Client: The target is soluble cytochrome b562 from Methylococcaceae: MNTFKKILATIAMTVMTSSAFAVANPSYEDVKSAIDNTLAKVEEAKAALDNGANNEAVIDLVTDARQLQKDIANNVLDLKRNQASNVLKQARSALQSNEPQSAKESLTDALNRYKEIKQLYASNH

The starting antibody Fv, numbered sequentially along each chain, is: VH: QVQLVQSGAEVKKPGASVKVSCKAFGYTFTKHAMHWVRQAPGQGLEWVGWISKDGSETNYAQKFQGRVTMTRDTSISTAYMELSRLRSDDTAVYYCARFNRDILGFDIWGQGTMVTVSS VL: DIQMTQSPSSVSASVGDRVTIACRASESVNKFVNWYQQRPGKAPQLLIYAASNLQSGVPSRFSGSGSGTDFTLTINSLQPEDFATYYCQQYGTVLRTFGGGTKLEIK

Structure prediction before any mutation:
Amino acid sequence: MNTFKKILATIAMTVMTSSAFAVANPSYEDVKSAIDNTLAKVEEAKAALDNGANNEAVIDLVTDARQLQKDIANNVLDLKRNQASNVLKQARSALQSNEPQSAKESLTDALNRYKEIKQLYASNH
Amino acid sequence: QVQLVQSGAEVKKPGASVKVSCKAFGYTFTKHAMHWVRQAPGQGLEWVGWISKDGSETNYAQKFQGRVTMTRDTSISTAYMELSRLRSDDTAVYYCARFNRDILGFDIWGQGTMVTVSS
Amino acid sequence: DIQMTQSPSSVSASVGDRVTIACRASESVNKFVNWYQQRPGKAPQLLIYAASNLQSGVPSRFSGSGSGTDFTLTINSLQPEDFATYYCQQYGTVLRTFGGGTKLEIK
Repeated sequence: MNTFKKILATIAMTVMTSSAFAVANPSYEDVKSAIDNTLAKVEEAKAALDNGANNEAVIDLVTDARQLQKDIANNVLDLKRNQASNVLKQARSALQSNEPQSAKESLTDALNRYKEIKQLYASNH
Repeated sequence: QVQLVQSGAEVKKPGASVKVSCKAFGYTFTKHAMHWVRQAPGQGLEWVGWISKDGSETNYAQKFQGRVTMTRDTSISTAYMELSRLRSDDTAVYYCARFNRDILGFDIWGQGTMVTVSS
Repeated sequence: DIQMTQSPSSVSASVGDRVTIACRASESVNKFVNWYQQRPGKAPQLLIYAASNLQSGVPSRFSGSGSGTDFTLTINSLQPEDFATYYCQQYGTVLRTFGGGTKLEIK
């Protein structure tokens, strides 16, 4: 990877956090893919937990889902996206404390929340 | 000219079903979701539900869940709303409305279809 | 469901008057509120989207403002064609909801 590209990515990220930054807006297809990818990862995490995967493996899937959901960049979705991400954080905390039933409940809640985000986004399009 | 044209008025007895059609003209039907809104005589607007632009998803207001079905036929640019087990308080004008994805509002409405439910 | 409480339910005004119509959401909807005008016997028409943006063809005497839970529609210098019913509507959730309406009548 080119060192110049790494520096530009860092500068762009900093500028975006200080507002007035307008490099590119995500397309309909980009946001739709981010929602679908996040939903699929949460489903994968839930299936893994239901099938008896160890807590560390499920924690990795939840962490991946939390990274993917950052790409759901849409003003109408912001509050619901943040709430869903917090539920994923609760699932990870439950697994770190070896509380798998609490983690199952949190993953089911997160799954329903990302389904709602998908429906809201589609209903605006 | 962009417009939505709905089927004609219906008179039904309690317990029957009604299916209202909504044909789109002058825009790409498959680029926008379709919503349905009703208005009882002398009353306000009430959202009934929606169907996605490709027809794969629907969501309905709670009071209609289990009684309403929304479909669309992209080959004839037509959306449908079917309401079953009709009762007198379903008497209303039923509108289809396009939710415009660029401005995020109902910018085009059908002319409305009066559905009267009486014994 | 998010309730949209609209006030007043009716108002009498004269041509040339300024009228303000209020809409309150039961929980925050950010700026995701639209306003519609409905003439008797006609379908509603979009006036304002995203709380404050005028739809194409809407006269500049109409304006909207607000965010969070409190929204207003203002009509400056009423014209005869403005006597209609006005509705707010939220789209912060899949389940859209409308305010109860404000009927604007000529005095």

Consultant: Every structure and outcome here comes from a computed prediction, not from an experiment.

Client: The first variant changes heavy Lys53 to Pro and light Arg96 to Met. The lysine rests against target Tyr28, and the arginine hydrogen-bonds to target Ser123 and Asn124. Is predicted binding preserved, improved, or reduced?

Consultant: Sharply reduced, and the model cannot place the antibody reliably. Methionine cannot reproduce arginine's hydrogen bonds, and proline may distort its loop, so either could be responsible.

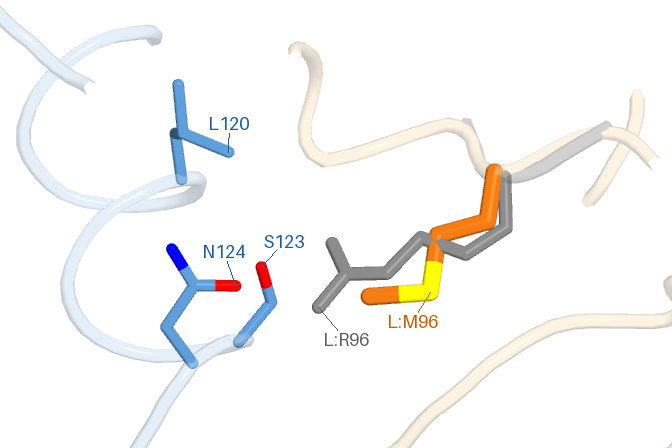
Light Arg96 to Met, overlaid on the earlier pose, with the old side chain gray, the new one orange, and target Leu120, Ser123 and Asn124 blue. Only one of the repeated predictions is pictured each time, with dashes for its possible hydrogen bonds; only those that persist from model to model count as bonds in the text.

Client: Heavy Leu104 contacts target Asn124, and light Phe32 lies against target Asn75 and Val76. If we change heavy Leu104 to Lys and light Phe32 to Tyr, do we lose predicted affinity?

Consultant: Yes, predicted affinity falls, and the binding geometry becomes uncertain. Both mutations add polarity to nonpolar contacts, which may be costly to bury.

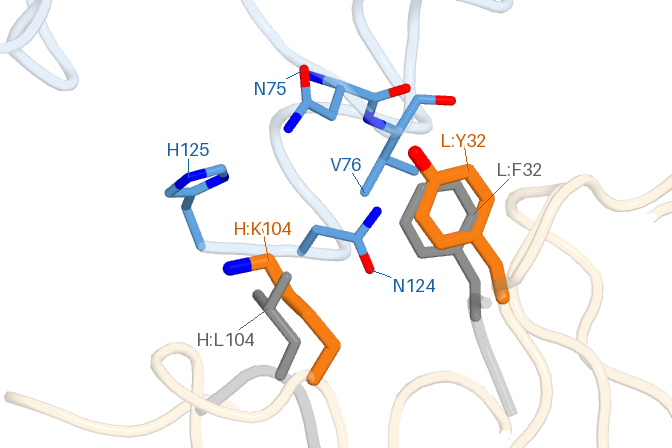
Light Phe32 to Tyr and heavy Leu104 to Lys, with target Asn75, Val76, Asn124 and His125.

Client: Can you tell me whether heavy His35 to Arg with heavy Glu57 to Asp damages the interface? The histidine hydrogen-bonds to the backbone of target Ser123, while the glutamate grazes target Lys118, Gln119 and Ala122.

Consultant: Yes, predicted binding suffers badly, with no dependable pose. Arginine may be too long for histidine's place beside target Ser123, though the aspartate could also contribute.

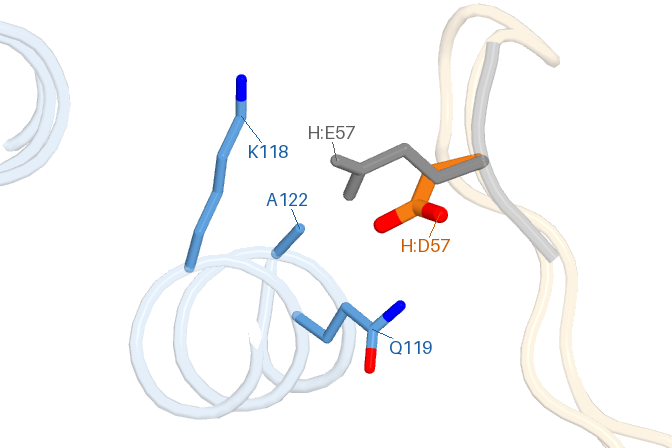
Heavy Glu57 to Asp, overlaid on the earlier pose, with target Lys118, Gln119 and Ala122.

Client: Is heavy Leu104 to Ile alone, at the contact with target Asn124, expected to enhance or reduce affinity?

Consultant: It is expected to reduce it greatly. No trustworthy complex emerges, so contacts cannot explain why such a conservative mutation costs so much in this background.

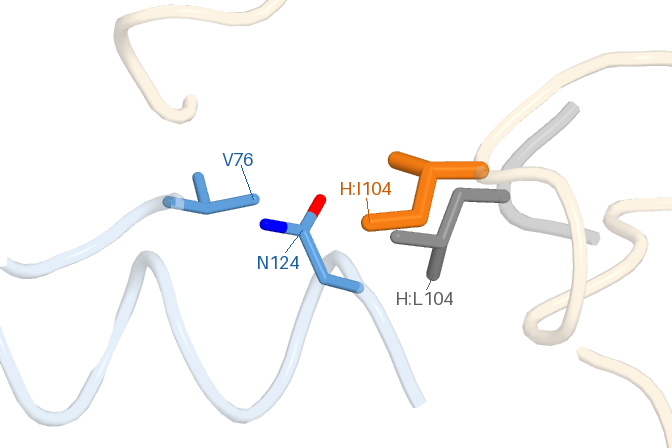
Heavy Leu104 to Ile, with target Val76 and Asn124.

Client: Take heavy Arg101 to His with heavy Leu104 to Trp, where the old residues touch target His125 and Asn124 respectively. Which bin does the prediction choose: stronger binder, weaker binder, or no change?

Consultant: A much weaker predicted binder, with its placement unresolved. Tryptophan may crowd the end of the target's helix, and histidine may lack arginine's reach.

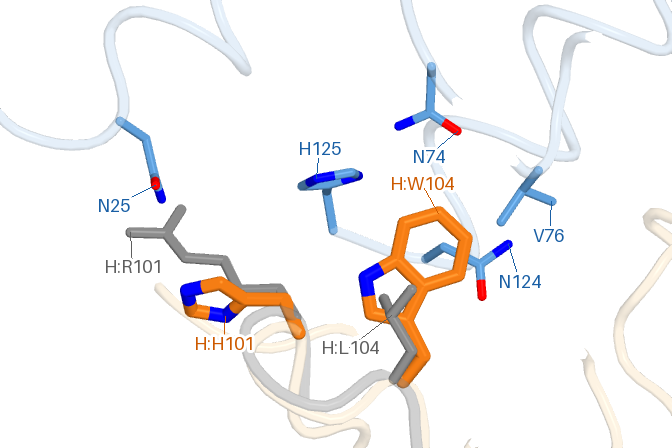
Heavy Leu104 to Trp and heavy Arg101 to His, with target Val76, Asn124 and His125.

Client: Heavy His32 brushes target His125, and heavy Phe99 sits against target Asn124. If a variant with heavy His32 to Tyr and heavy Phe99 to Met were built, would it be expected to beat the starting design?

Consultant: Most likely, yes, and it becomes the working design. The methionine keeps the contact with target Asn124, the tyrosine has no stable partner on the target, and heavy Ala33 loses its backbone hydrogen bond to target His125. A flexible methionine may fit better than a rigid ring, but the contacts do not clearly explain the gain.

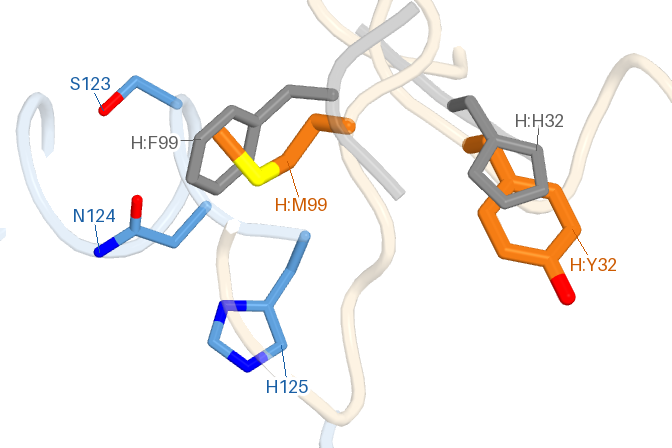
Heavy Phe99 to Met and heavy His32 to Tyr, with target Ser123, Asn124 and His125.

Client: Is predicted binding preserved, improved, or reduced following heavy Met99 to Tyr and light Tyr91 to His? The methionine meets target Asn124, and light Tyr91 skims target Val76, Leu120 and Asn124.

Consultant: Greatly reduced, and the model settles on no pose. A ring with an added hydroxyl may be too large at heavy 99, although the light mutation could matter too.

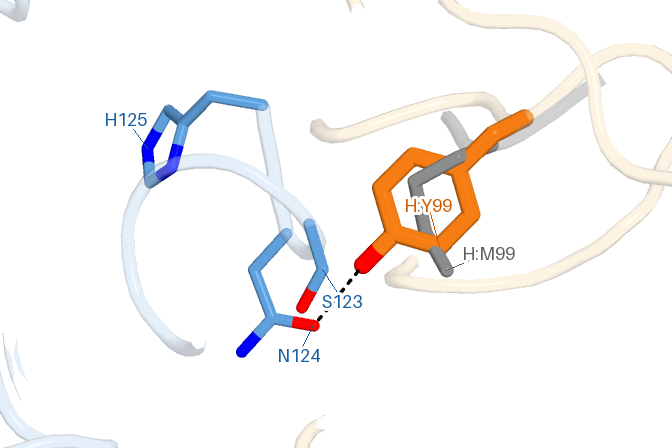
Heavy Met99 to Tyr, with target Ser123, Asn124 and His125.

Client: Heavy Arg101 leans on target His125, and light Phe32 covers target Asn75 and Val76. If we change heavy Arg101 to Asp and light Phe32 to Val, do we lose predicted affinity?

Consultant: Yes, it is predicted to fall. The aspartate still touches target His125, but the valine reaches only target Val76. The smaller contact surface, the charge reversal, or both may account for it.

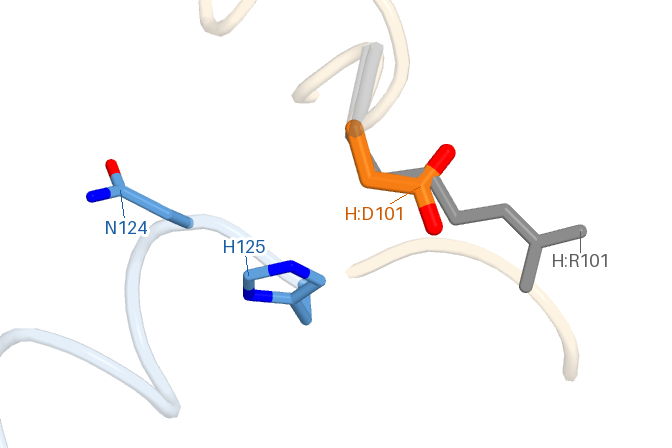
Heavy Arg101 to Asp, with target Asn124 and His125.

Client: Does heavy Met99 to Pro with light Phe32 to Tyr damage the interface? These alter the contacts with target Asn124 and with target Asn75 and Val76, respectively.

Consultant: Yes, binding is predicted to suffer. Yet both contacts persist, the tyrosine hydrogen-bonds to the backbone of target Asn75 and Val76, and heavy Ala33 regains its bond to target His125. Strain from proline, or the cost of stripping water from the hydroxyl, may outweigh the added bonds.

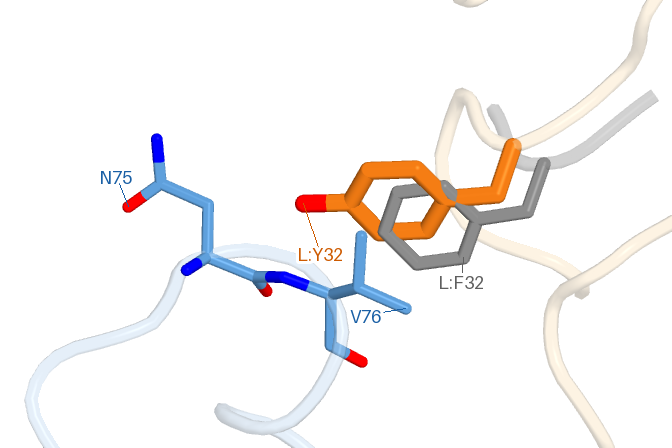
Light Phe32 to Tyr, with target Asn75 and Val76.

Client: Light Arg96 hydrogen-bonds to target Ser123 and Asn124. Is light Arg96 to Asn expected to enhance or reduce affinity?

Consultant: Expected to reduce it severely, leaving no reliable complex. This single mutation isolates the arginine's importance. Asparagine is polar too, but uncharged and probably too short to reach the same partners.

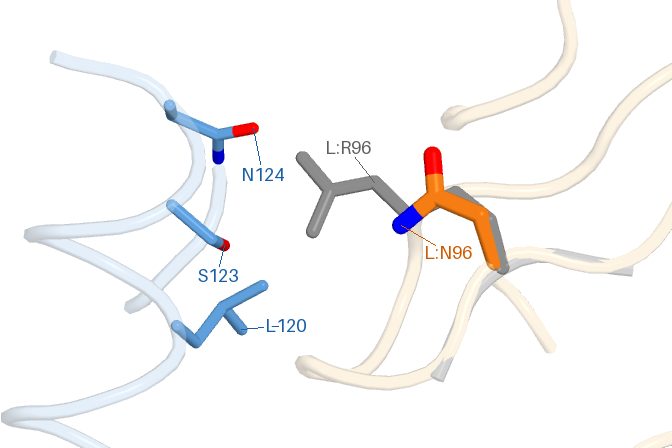
Light Arg96 to Asn, overlaid on the earlier pose, with target Leu120, Ser123 and Asn124.

Client: Light Gly92 makes only glancing contact with target Lys80 and Leu120. Sort light Gly92 to Ala by its prediction: stronger binder, weaker binder, or no change.

Consultant: A stronger predicted binder, so the alanine joins the working design. Its contacts remain just as faint and do not explain the gain. Replacing a flexible glycine may steady the loop that carries light Arg96.

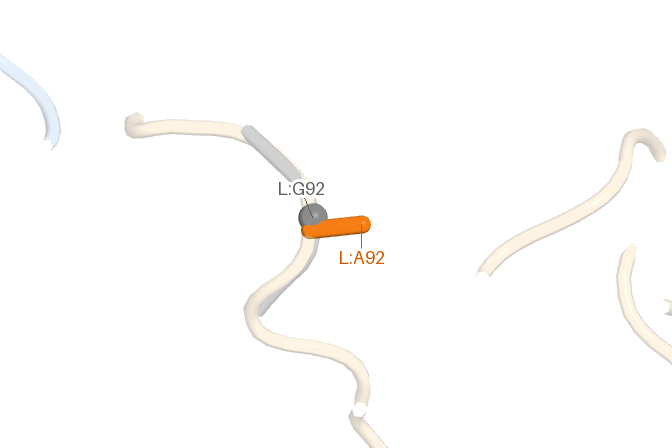
Light Gly92 to Ala, with no target residue near enough to be drawn.

Client: Heavy Glu57 now forms a salt bridge with target Lys118, and heavy Leu104 still meets target Asn124. Would a variant with heavy Glu57 to Leu and heavy Leu104 to Ile be expected to beat the working design?

Consultant: Most likely, yes, and both are carried forward. The leucine lies against target Lys118, the isoleucine keeps the contact with target Asn124, and heavy Lys53 loses a hydrogen bond to the backbone of target His125. Leucine may suit the nonpolar stem of the target's lysine. The isoleucine fares very poorly alone in the starting design, so its effect seems to depend on the surrounding sequence.

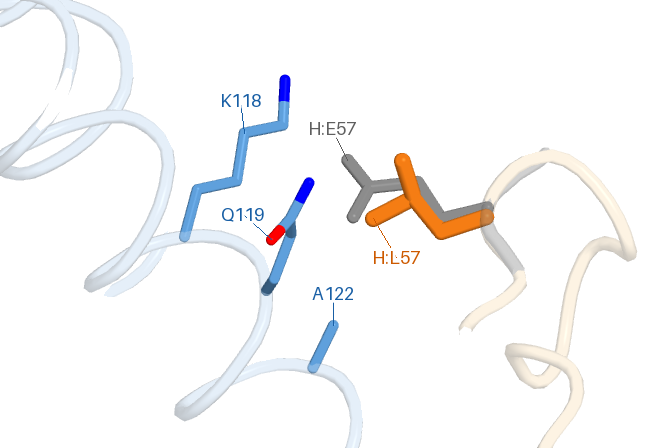
Heavy Glu57 to Leu, with target Lys118, Gln119 and Ala122.

Client: Heavy Trp50 spans target Gln119, Ala122 and Ser123, while heavy Asn59 now hardly reaches target Gln119. Is predicted binding preserved, improved, or reduced following heavy Trp50 to Asn and heavy Asn59 to Tyr?

Consultant: Improved, and both enter the working design. Heavy Asn50 contacts target Ser123, and heavy Tyr59 settles against target Gln119. The backbone of heavy Thr58 gains a hydrogen bond to that glutamine, and heavy Lys53 recovers its bond to target His125. Removing one large ring may make room for the other.

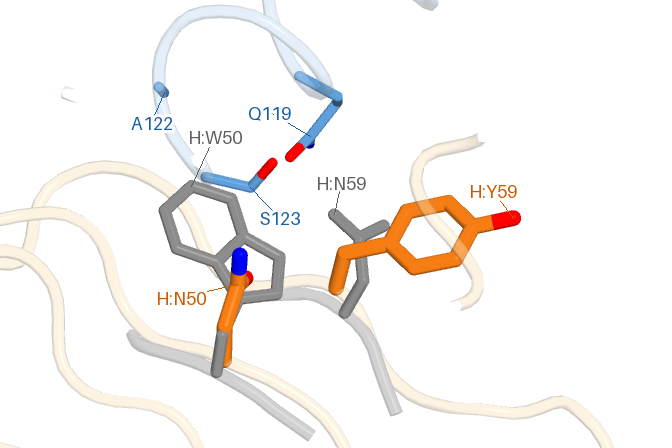
Heavy Trp50 to Asn and heavy Asn59 to Tyr, with target Gln119, Ala122 and Ser123.

Client: If we change heavy Arg101 to Trp and light Arg96 to His, do we lose predicted affinity? The heavy arginine touches target His125, and the light one bonds to target Ser123 and Asn124.

Consultant: Yes, predicted affinity falls steeply, and the pose is uncertain. Histidine probably cannot replace the light arginine's bonds, and the tryptophan's share is unknown.

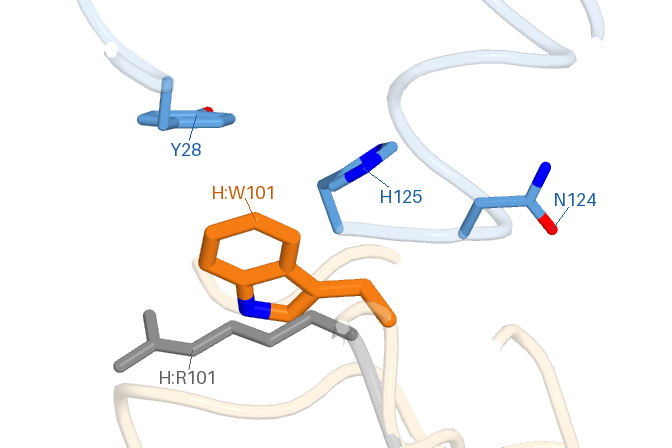
Heavy Arg101 to Trp, overlaid on the earlier pose, with target Tyr28, Asn124 and His125.

Client: Heavy Lys53 contacts target Tyr28 and His125, bonding to the latter's backbone, and light Phe32 contacts target Asn75 and Val76. Can you tell me whether heavy Lys53 to Pro with light Phe32 to Tyr damages the interface?

Consultant: Yes, modelled binding suffers. The proline touches only target His125, without the hydrogen bond. The tyrosine bonds to the backbone of target Asn75 and rests on target Val76, which light Tyr91 lets go. Heavy Ala33 and Met99 gain contacts with target His125, apparently too little to offset the losses.

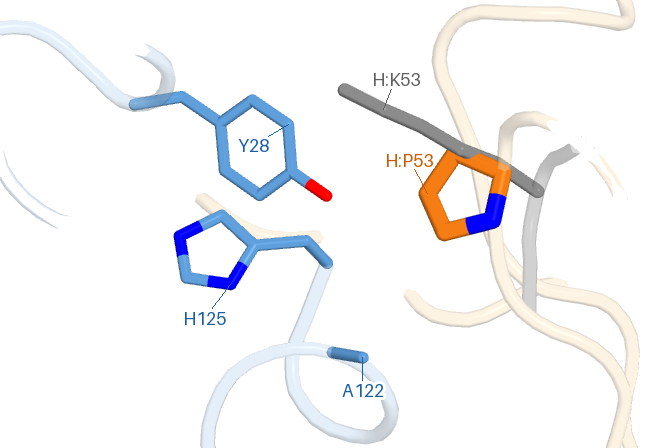
Heavy Lys53 to Pro, with target Tyr28, Ala122 and His125.

Client: Is heavy Arg101 to Gln with light Arg96 to Glu expected to enhance or reduce affinity? Again, the first arginine meets target His125, and the second bonds to target Ser123 and Asn124.

Consultant: Expected to reduce it heavily, with no convincing placement. Glutamate reverses the charge and cannot donate the light arginine's hydrogen bonds, a plausible cause, though the glutamine may add to it.

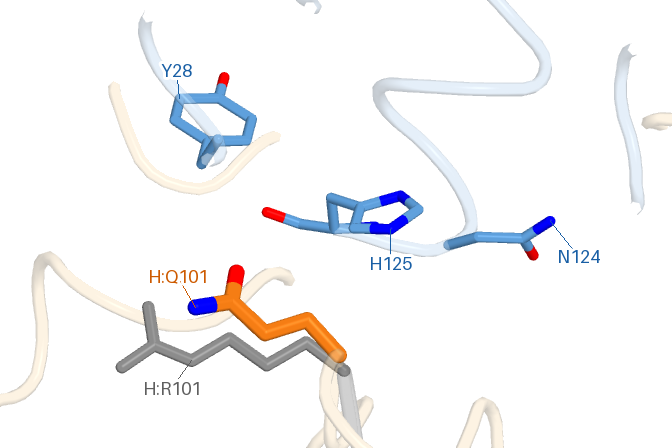
Heavy Arg101 to Gln, with target Tyr28, Asn124 and His125.

Client: Heavy Ala33 grazes target Ala122 and Ser123, and heavy Asn100 just reaches target Asn124. Is heavy Ala33 to Glu with heavy Asn100 to Arg predicted to give a stronger binder, a weaker binder, or no change?

Consultant: A far weaker predicted binder, without a well-defined complex. There may be no room for long, charged side chains so near the target's C-terminus.

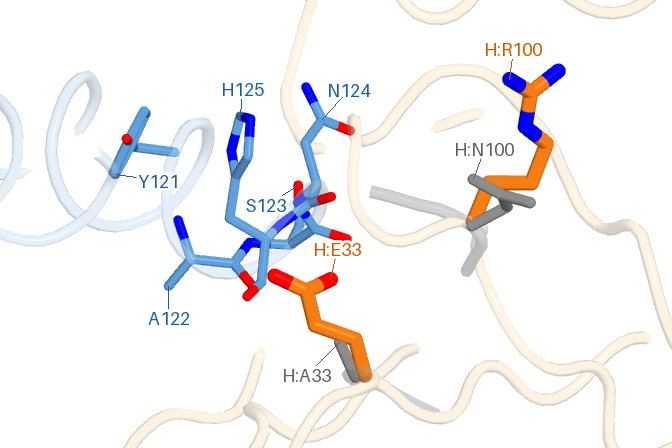
Heavy Ala33 to Glu and heavy Asn100 to Arg, overlaid on the earlier pose, with target Tyr121 through His125.

Client: Which design comes out best overall?

Consultant: The one carrying heavy His32 to Tyr, Trp50 to Asn, Glu57 to Leu, Asn59 to Tyr, Phe99 to Met and Leu104 to Ile, plus light Gly92 to Ala. It has a confidently modelled interface and is predicted to bind far better than the start: VH: QVQLVQSGAEVKKPGASVKVSCKAFGYTFTKYAMHWVRQAPGQGLEWVGNISKDGSLTYYAQKFQGRVTMTRDTSISTAYMELSRLRSDDTAVYYCARMNRDIIGFDIWGQGTMVTVSS VL: DIQMTQSPSSVSASVGDRVTIACRASESVNKFVNWYQQRPGKAPQLLIYAASNLQSGVPSRFSGSGSGTDFTLTINSLQPEDFATYYCQQYATVLRTFGGGTKLEIK

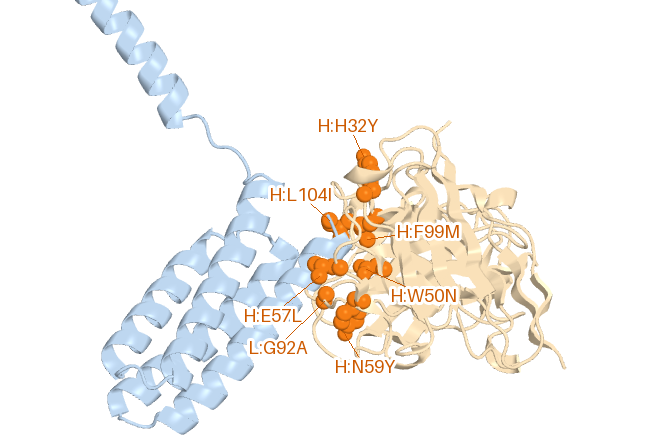
The whole final complex, with the target pale blue, the binder pale orange, and side chains that differ from the start as orange spheres.

Client: What does this target want from a binder?

Consultant: The predictions favor a grip on the end of its last helix, from target Lys118 to the terminal His125. The clearest requirement is a long hydrogen-bond donor, light Arg96, for target Ser123 and Asn124. Around it, the favored design places polar heavy His35 and Asn50 at target Ser123, nonpolar heavy Met99 and Ile104 at target Asn124, and long, basic heavy Lys53 and Arg101 at target His125.

They also favor heavy Leu57 and Tyr59 lying along target Lys118 and Gln119, light Phe32 over target Asn75 and Val76, and alanine over glycine at light 92. Most of these preferences come from paired mutations, so individual credit is uncertain.

The predictions argue against replacing light Arg96, against proline at heavy 53 or 99, and against bulky or charged replacements at heavy 33, 35, 100 and 104. Every variant with tyrosine at light 32 also falls short, even where it adds hydrogen bonds.